# A minibinder for an ImmA/IrrE family metallo-endopeptidase

The starting design is a 90-residue helical minibinder that rests against strands, loops and a helix of its target, an ImmA/IrrE family metallo-endopeptidase from Bacillota. All structures and outcomes here are computed, not measured.

Target: MDILIKKLVKKYKTNCPFELAEHLNIIVKFEDLGKITKGFFHRRLRRNYIVLHCDETYLRQRFTCAHELGHYIFDRGTSYFMIQRNTLSLPGKLERRADHFAIKLLTFQKYTRSGESVEEFFRRLGIPTDMCKYY

Starting design: NKRTEKEIVKDLEVLLDELLDVLEAGENPKPTLKKIDNAALDNDRLKIFFKELLTSATMFKLSGEPSALKEFLNDIKELAKMYGIKVKGN

Predicted starting complex, target first:
């Protein structure tokens, strides 16, 4: 994961998930996704989509976009329906991997300052602080 | 006050039949999708069902292709079958 993120950020000179999506020719859309869904990645007819819930803060949308990039990178060749048929635990593992990818991308080559907590660090970087437990 | 999964599935069966009727009539599915969202909100497995349904519904909305409606109708039937939710035409 770390080697892959380093290659991505060095190639495109950014760790911003919206800019990376543009470079990767991923179509980003904002839609009303209701109460449950915050975003999804979908591949159709050789096009890649990231759709984000429109009624969220910018910083939450940015994190969700990074999360969905994780699905683009690791889950692109796997049918969504085939994943759901296996087990609930398998979808949970894929979601945790996507969260770790998002955190590692957004913290790329950023470090805590002396005396700074992880929560303060995430707040400084604009990363949702409920994600601190995955750092 | 927490509903059982069987009670929620019975509600979803009614709502998916409504969704199919709405789509076949060329009507806006969004009000029915909101009802399904609310019905699935408190059950972890059925939340996953709704996420998949909403993905397909969103792609239908975003698509300009002539086959988009047929594809969404097929997805609804396939998702219902996968989750043990009975719908007409399955």
């Amino acid at each position: 994961m770390d080697i892959l993120i380093k290659k991505l950020v060095k190639k495109y000179k950014t760790n911003c998930p919206f800019e990376l999506a543009e470079h990767l020719n991923i179509i980003v859309k904002f839609e009303d996704l209701g109460k449950i869904t915050k975003g999804f990645f979908h591949r159709r007819l050789r096009r890649n989509y990231i759709v984000l819930h429109c009624d969220e803060t910018y910083l939450r949308q940015r994190f969700t976009c990074a999360h969905e990039l994780g699905h683009y990178i690791f889950d692109r060749g796997t049918s969504y329906f085939m994943i759901q048929r296996n087990t609930l635990s398998l979808p949970g593992k894929l979601e945790r991997r996507a969260d770790h990818f998002a955190i590692k991308l957004l913290t790329f080559q950023k470090y805590t300052r002396s005396g700074e907590s992880v929560e303060e660090f995430f707040r400084r970087l604009g990363i949702p602080t409920d994600m601190c437990k995955y750092y | 006050n927490k509903r059982t999964e069987k009670e929620i599935v019975k509600d979803l069966e009614v709502l998916l039949d409504e969704l199919l009727d709405v789509l076949e009539a060329g009507e806006n599915p969004k009000p029915t999708l909101k009802k399904i969202d609310n019905a699935a909100l408190d059950n972890d497995r059925l939340k996953i069902f709704f996420k998949e349904l909403l993905t397909s519904a969103t792609m239908f909305k975003l698509s300009g292709e002539p086959s988009a409606l047929k594809e969404f109708l097929n997805d609804i039937k396939e998702l219902a079958k996968m989750y043990g939710i009975k719908v007409k035409g399955n």

Binder helix 2 follows the target loop from Asp32 to Ile36. Helix 3 crosses the strands bearing target Glu31, Phe40, His42 and Tyr49, while helix 4 reaches target Arg44, Phe81 and Arg85. Each round changes the incumbent, the best design so far.

## Round 1: Glu65 to Asp

Against the target, the Glu65 to Asp variant is predicted to outperform the starting design, and it becomes the incumbent. Neither loop side chain holds a steady target contact, so the benefit may be indirect: binder Asp37 gains a hydrogen bond to the backbone of target Ile36.

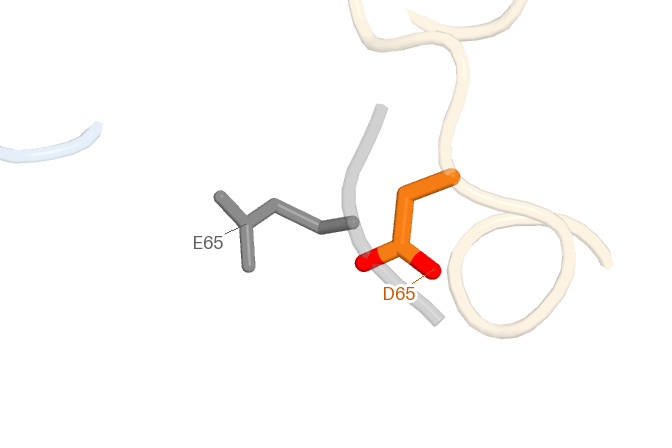
Glu65 to Asp, with the old side chain gray and the new one orange; target residues, blue in close-ups, are too distant to appear. Dashes in these pictures mark polar contacts in a single prediction; only those that persist from model to model count as bonds in the text.

## Round 2: Lys51 to Tyr, Leu62 to Arg, Leu79 to Trp

Here Lys51 to Tyr, Leu62 to Arg and Leu79 to Trp sharply lower predicted binding and are discarded. No reliable pose emerges. Arginine may be repelled by target Lys29, which Leu62 touches, and tryptophan may crowd target Phe81, but no single change can be blamed.

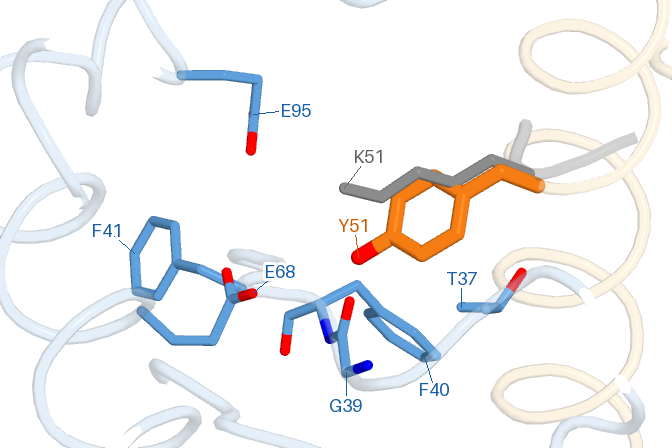
Lys51 to Tyr, overlaid on the incumbent's pose near target Thr37, Gly39 and Glu95.

## Round 3: Glu52 to Gln, Glu71 to Asp

With Glu52 to Gln and Glu71 to Asp, the modelled association seems to improve, and both carry forward. Gln52 retains contact with target Tyr80 and adds hydrogen bonds to it, while Asp71 preserves the salt bridge to target Arg44. An amide can donate hydrogen bonds where a carboxylate cannot, which may help, though the changes are not tested separately.

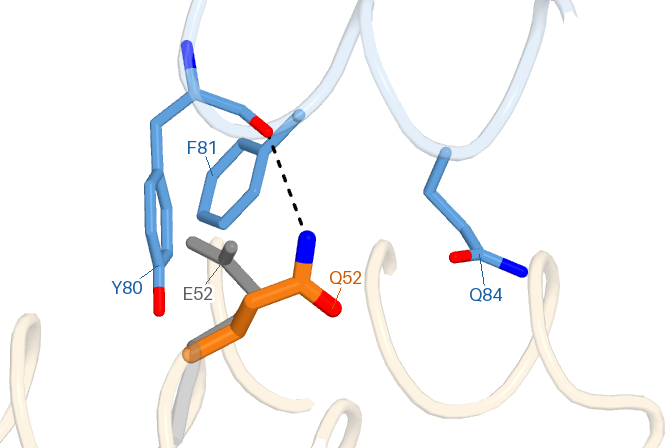
Glu52 to Gln beside target Tyr80, Phe81 and Gln84.

## Round 4: Ala25 to Lys

The Ala25 to Lys variant is predicted to perform on par with the incumbent, which stays. This helix 1 position makes no lasting target contact with either side chain.

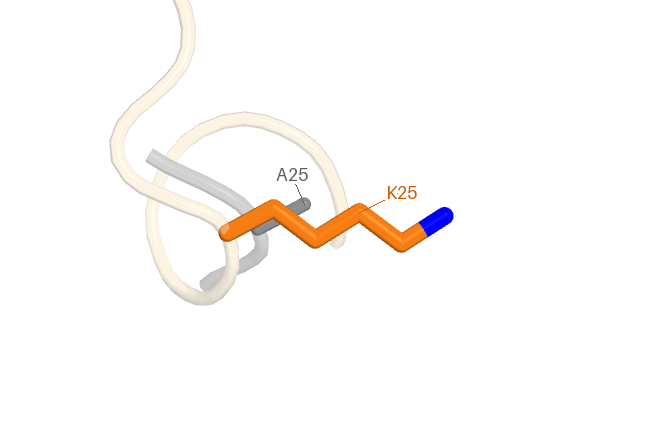
Ala25 to Lys, with no target residue nearby.

## Round 5: Leu62 to Asn, Glu78 to Met

Here Leu62 to Asn and Glu78 to Met greatly lower computed binding and are dropped. The variant cannot be placed with confidence. Polar asparagine may forfeit leucine's packing against target Lys29 and Glu31, while methionine removes a negative charge near target Arg85.

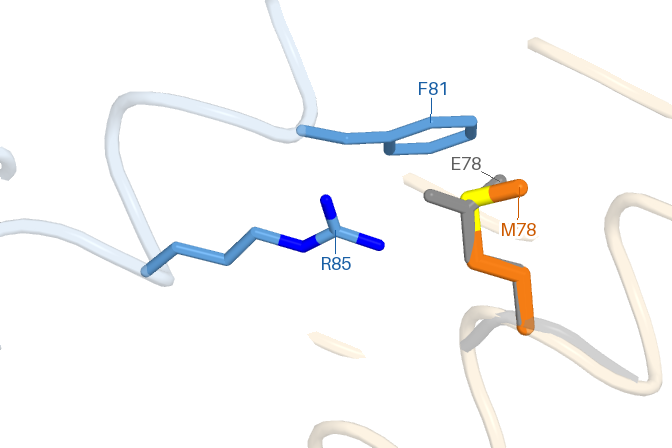
Glu78 to Met, overlaid on the incumbent's pose near target Phe81 and Arg85.

## Round 6: Asp37 to Glu, Glu78 to Ala

With Asp37 to Glu and Glu78 to Ala, the predicted association seems to hold, and the incumbent remains. The longer acid still hydrogen-bonds to the backbone of target Lys35 and Ile36. Alanine gives up only a glancing contact with target Phe81.

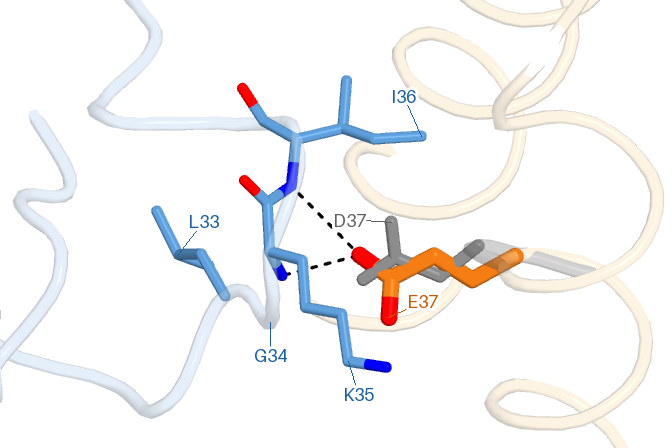
Asp37 to Glu along target Leu33 through Ile36.

## Round 7: Met59 to Ile

The Met59 to Ile variant is predicted to perform far worse and is rejected. From helix 3, methionine spans target Phe40, His42 and Tyr49, whereas isoleucine misses Tyr49. The pose shifts, and binder Lys30 loses its salt bridge to target Asp32. A long, flexible side chain probably fits this aromatic patch better than a branched one.

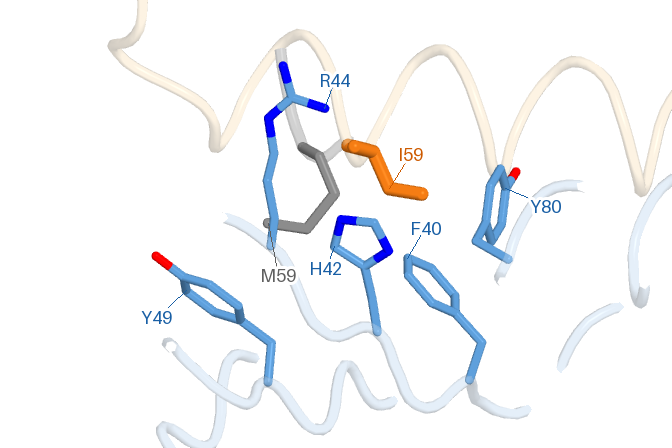
Met59 to Ile among target Phe40, His42 and Tyr49.

## Round 8: Leu54 to Ile

Here Leu54 to Ile raises predicted binding and joins the incumbent. Both isomers lie against target Leu33 and Thr37, but binder Thr58, a turn along helix 3, now also reaches Leu33. Better local packing may outweigh contacts lost at target Gly39, Tyr80 and Phe81.

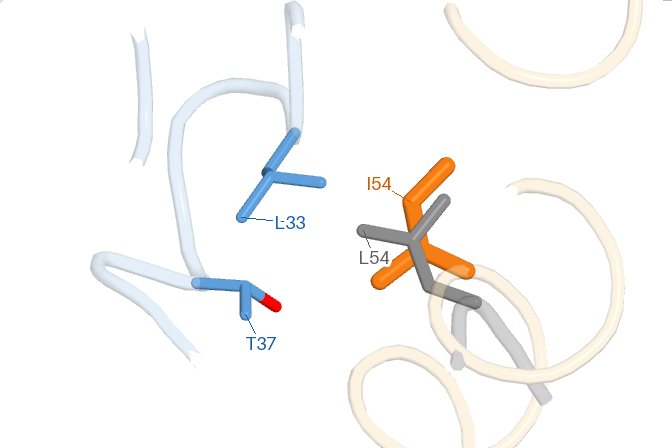
Leu54 to Ile against target Leu33 and Thr37.

## Round 9: Asn38 to Trp

With Asn38 to Trp, the modelled association seems to deteriorate, so asparagine stays. On helix 2, a hydrogen bond to target Lys35 gives way to simple packing, apparently a poor trade beside a charged side chain.

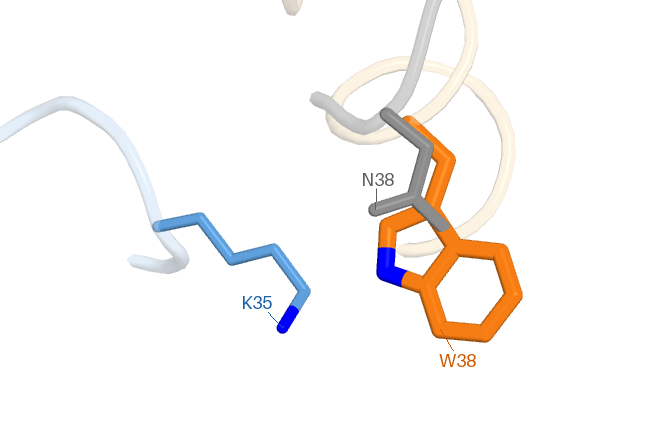
Asn38 to Trp next to target Lys35.

## Round 10: Asp37 to Trp

The Asp37 to Trp variant fares far worse in the prediction and is set aside. Aspartate nestles against target Gly34 through Ile36 and hydrogen-bonds to the Lys35 backbone. Tryptophan touches only Ile36, in a shifted pose, suggesting that bulk cannot replace this polar anchor.

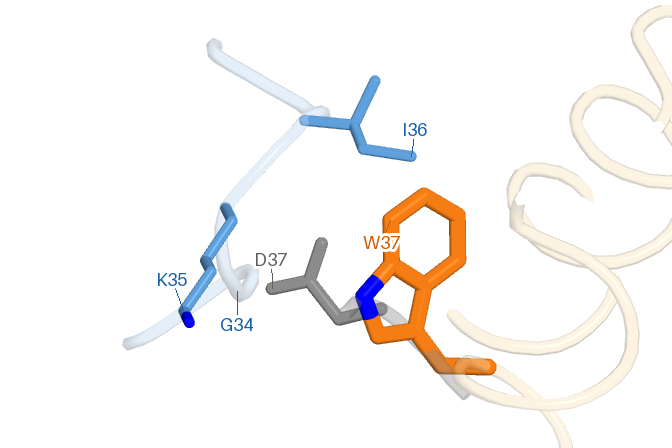
Asp37 to Trp beside target Gly34, Lys35 and Ile36.

## Round 11: Asn28 to Asp, Asp71 to Glu, Met82 to Lys

Here Asn28 to Asp, Asp71 to Glu and Met82 to Lys keep computed binding steady and are not adopted. Loop position 28 has no steady target partner, and either acid at 71 pairs with target Arg44. Lys82 loses methionine's packing against target Leu88, at no evident net cost.

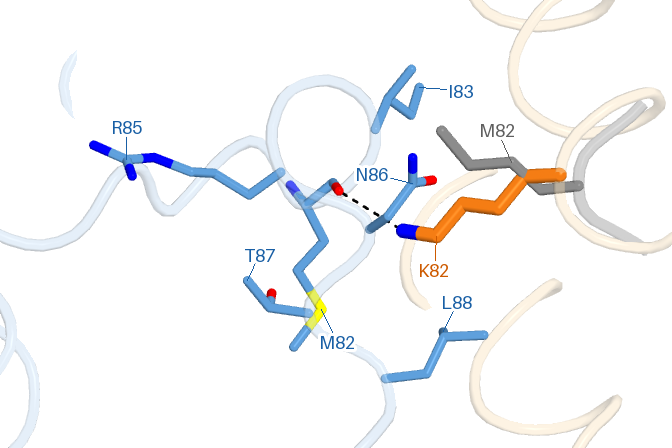
Binder Met82 to Lys near target Met82, Asn86 and Leu88.

## Round 12: Ala40 to Arg, Leu41 to Ala, Lys61 to Asp

With Ala40 to Arg, Leu41 to Ala and Lys61 to Asp, the predicted association seems to weaken, and the incumbent stands. The pose shifts. Arg40 meets target Ile36, but Ala41 loses leucine's hold on target Lys35 and Ile36. Asp61 replaces a salt bridge to target Glu31 with a like-charge pairing. Either loss could contribute.

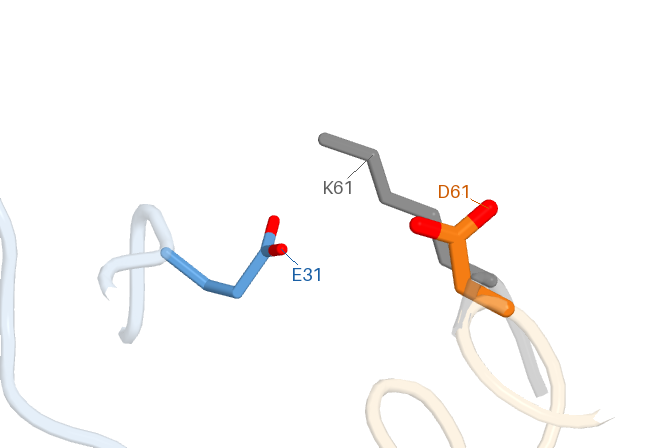
Lys61 to Asp facing target Glu31.

## Round 13: Thr55 to Pro, Gly64 to Lys, Met82 to Lys

The variant combining Thr55 to Pro, Gly64 to Lys and Met82 to Lys is predicted to perform far worse and is discarded. Pro55 still touches target Phe40, but proline lacks a backbone amide hydrogen and may distort helix 3. Lys64 has no steady target contact, yet replacing glycine could strain its loop. Lys82, tolerated in round 11, is less suspect.

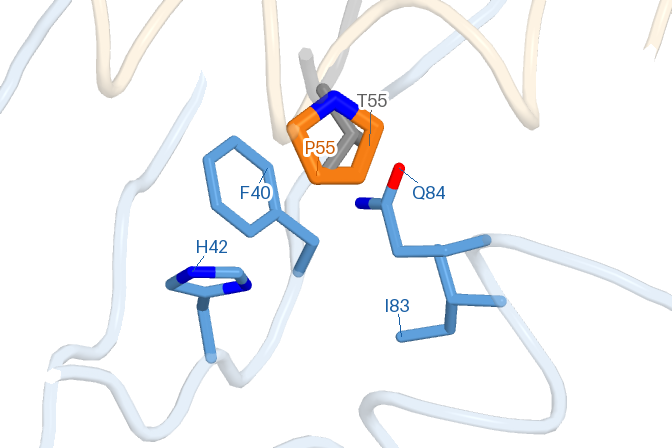
Thr55 to Pro near target Phe40 and His42.

## Round 14: Pro29 to Tyr

Here Pro29 to Tyr leaves predicted binding about level and is not kept. Neither residue engages the target from helix 2. The pose shifts and binder Lys30 loses its salt bridge to target Asp32, so the contacts do not explain the tie.

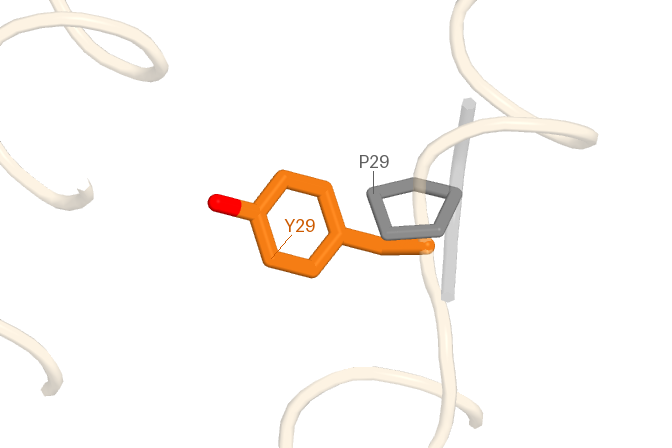
Pro29 to Tyr, with no target residue close enough to draw.

## Round 15: Asp37 to Arg, Asp71 to Arg

With Asp37 to Arg and Asp71 to Arg, the modelled association seems to deteriorate severely, so both acids stay. Arg37 loses the hydrogen bond to the backbone of target Lys35, and Arg71 confronts target Arg44 with a like charge. Both reversals plausibly hurt.

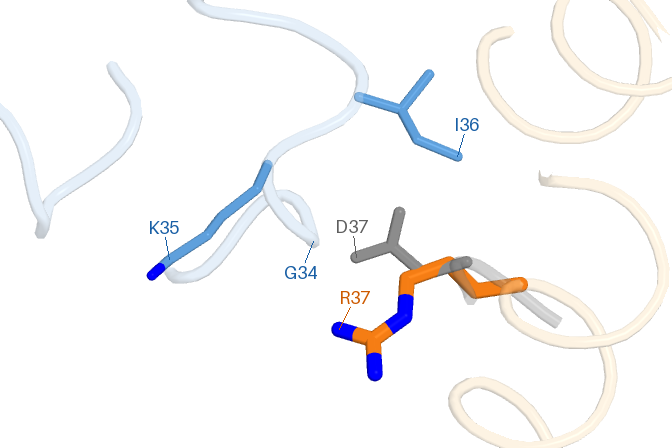
Asp37 to Arg beside target Gly34, Lys35 and Ile36.

## Round 16: Asp17 to Asn, Leu62 to Ile, Asp71 to Glu

The variant with Asp17 to Asn, Leu62 to Ile and Asp71 to Glu is predicted to outperform the incumbent and replaces it. Ile62 keeps contact with target Glu31 and exchanges target Lys29 for Tyr49. Glu71 maintains the salt bridge to target Arg44, which gains a hydrogen bond from binder Ser63. Asn17 makes no steady contact. Packing against the tyrosine ring may help, but its share is not isolated.

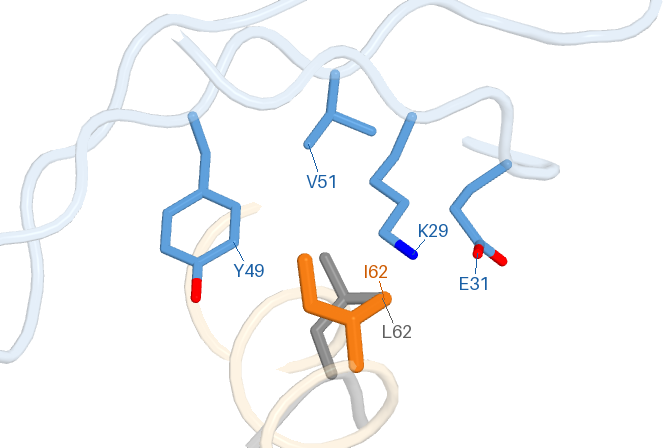
Leu62 to Ile among target Lys29, Glu31, Tyr49 and Val51.

## The final design and what the target favors

The best design, predicted to bind far better than the start, carries Asp17 to Asn, Glu52 to Gln, Leu54 to Ile, Leu62 to Ile and Glu65 to Asp.

Final design: NKRTEKEIVKDLEVLLNELLDVLEAGENPKPTLKKIDNAALDNDRLKIFFKQLITSATMFKISGDPSALKEFLNDIKELAKMYGIKVKGN

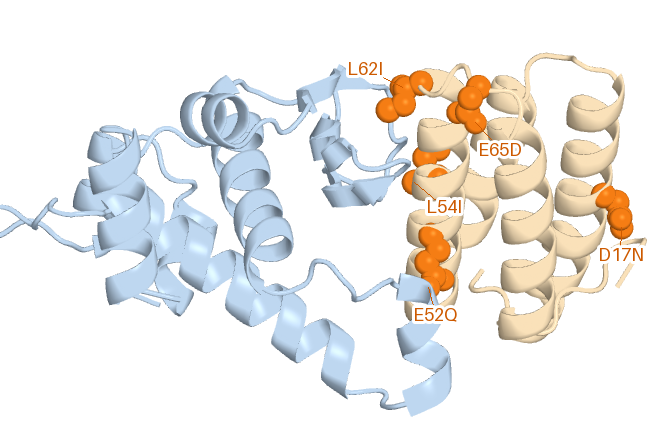
The final complex, with the target pale blue, the binder pale orange and side chains that differ from the start as orange spheres.

The predictions favor a hydrophobic center on binder helix 3: flexible Met59 across target Phe40, His42 and Tyr49, Ile54 against target Leu33, and an aliphatic residue at 62. Along the target loop, they favor an acid at binder position 37, a hydrogen-bonding side chain at 38 and probably leucine at 41. Complementary polar groups complete the interface, with Gln52 at target Tyr80, Lys61 at target Glu31, and either acid at 71 facing target Arg44.

The predictions disfavor isoleucine at binder position 59 and tryptophan at 37 or 38. Combined changes also caution, less decisively, against proline at 55, polar or charged residues at 62, and charge reversals at 37, 61 and 71.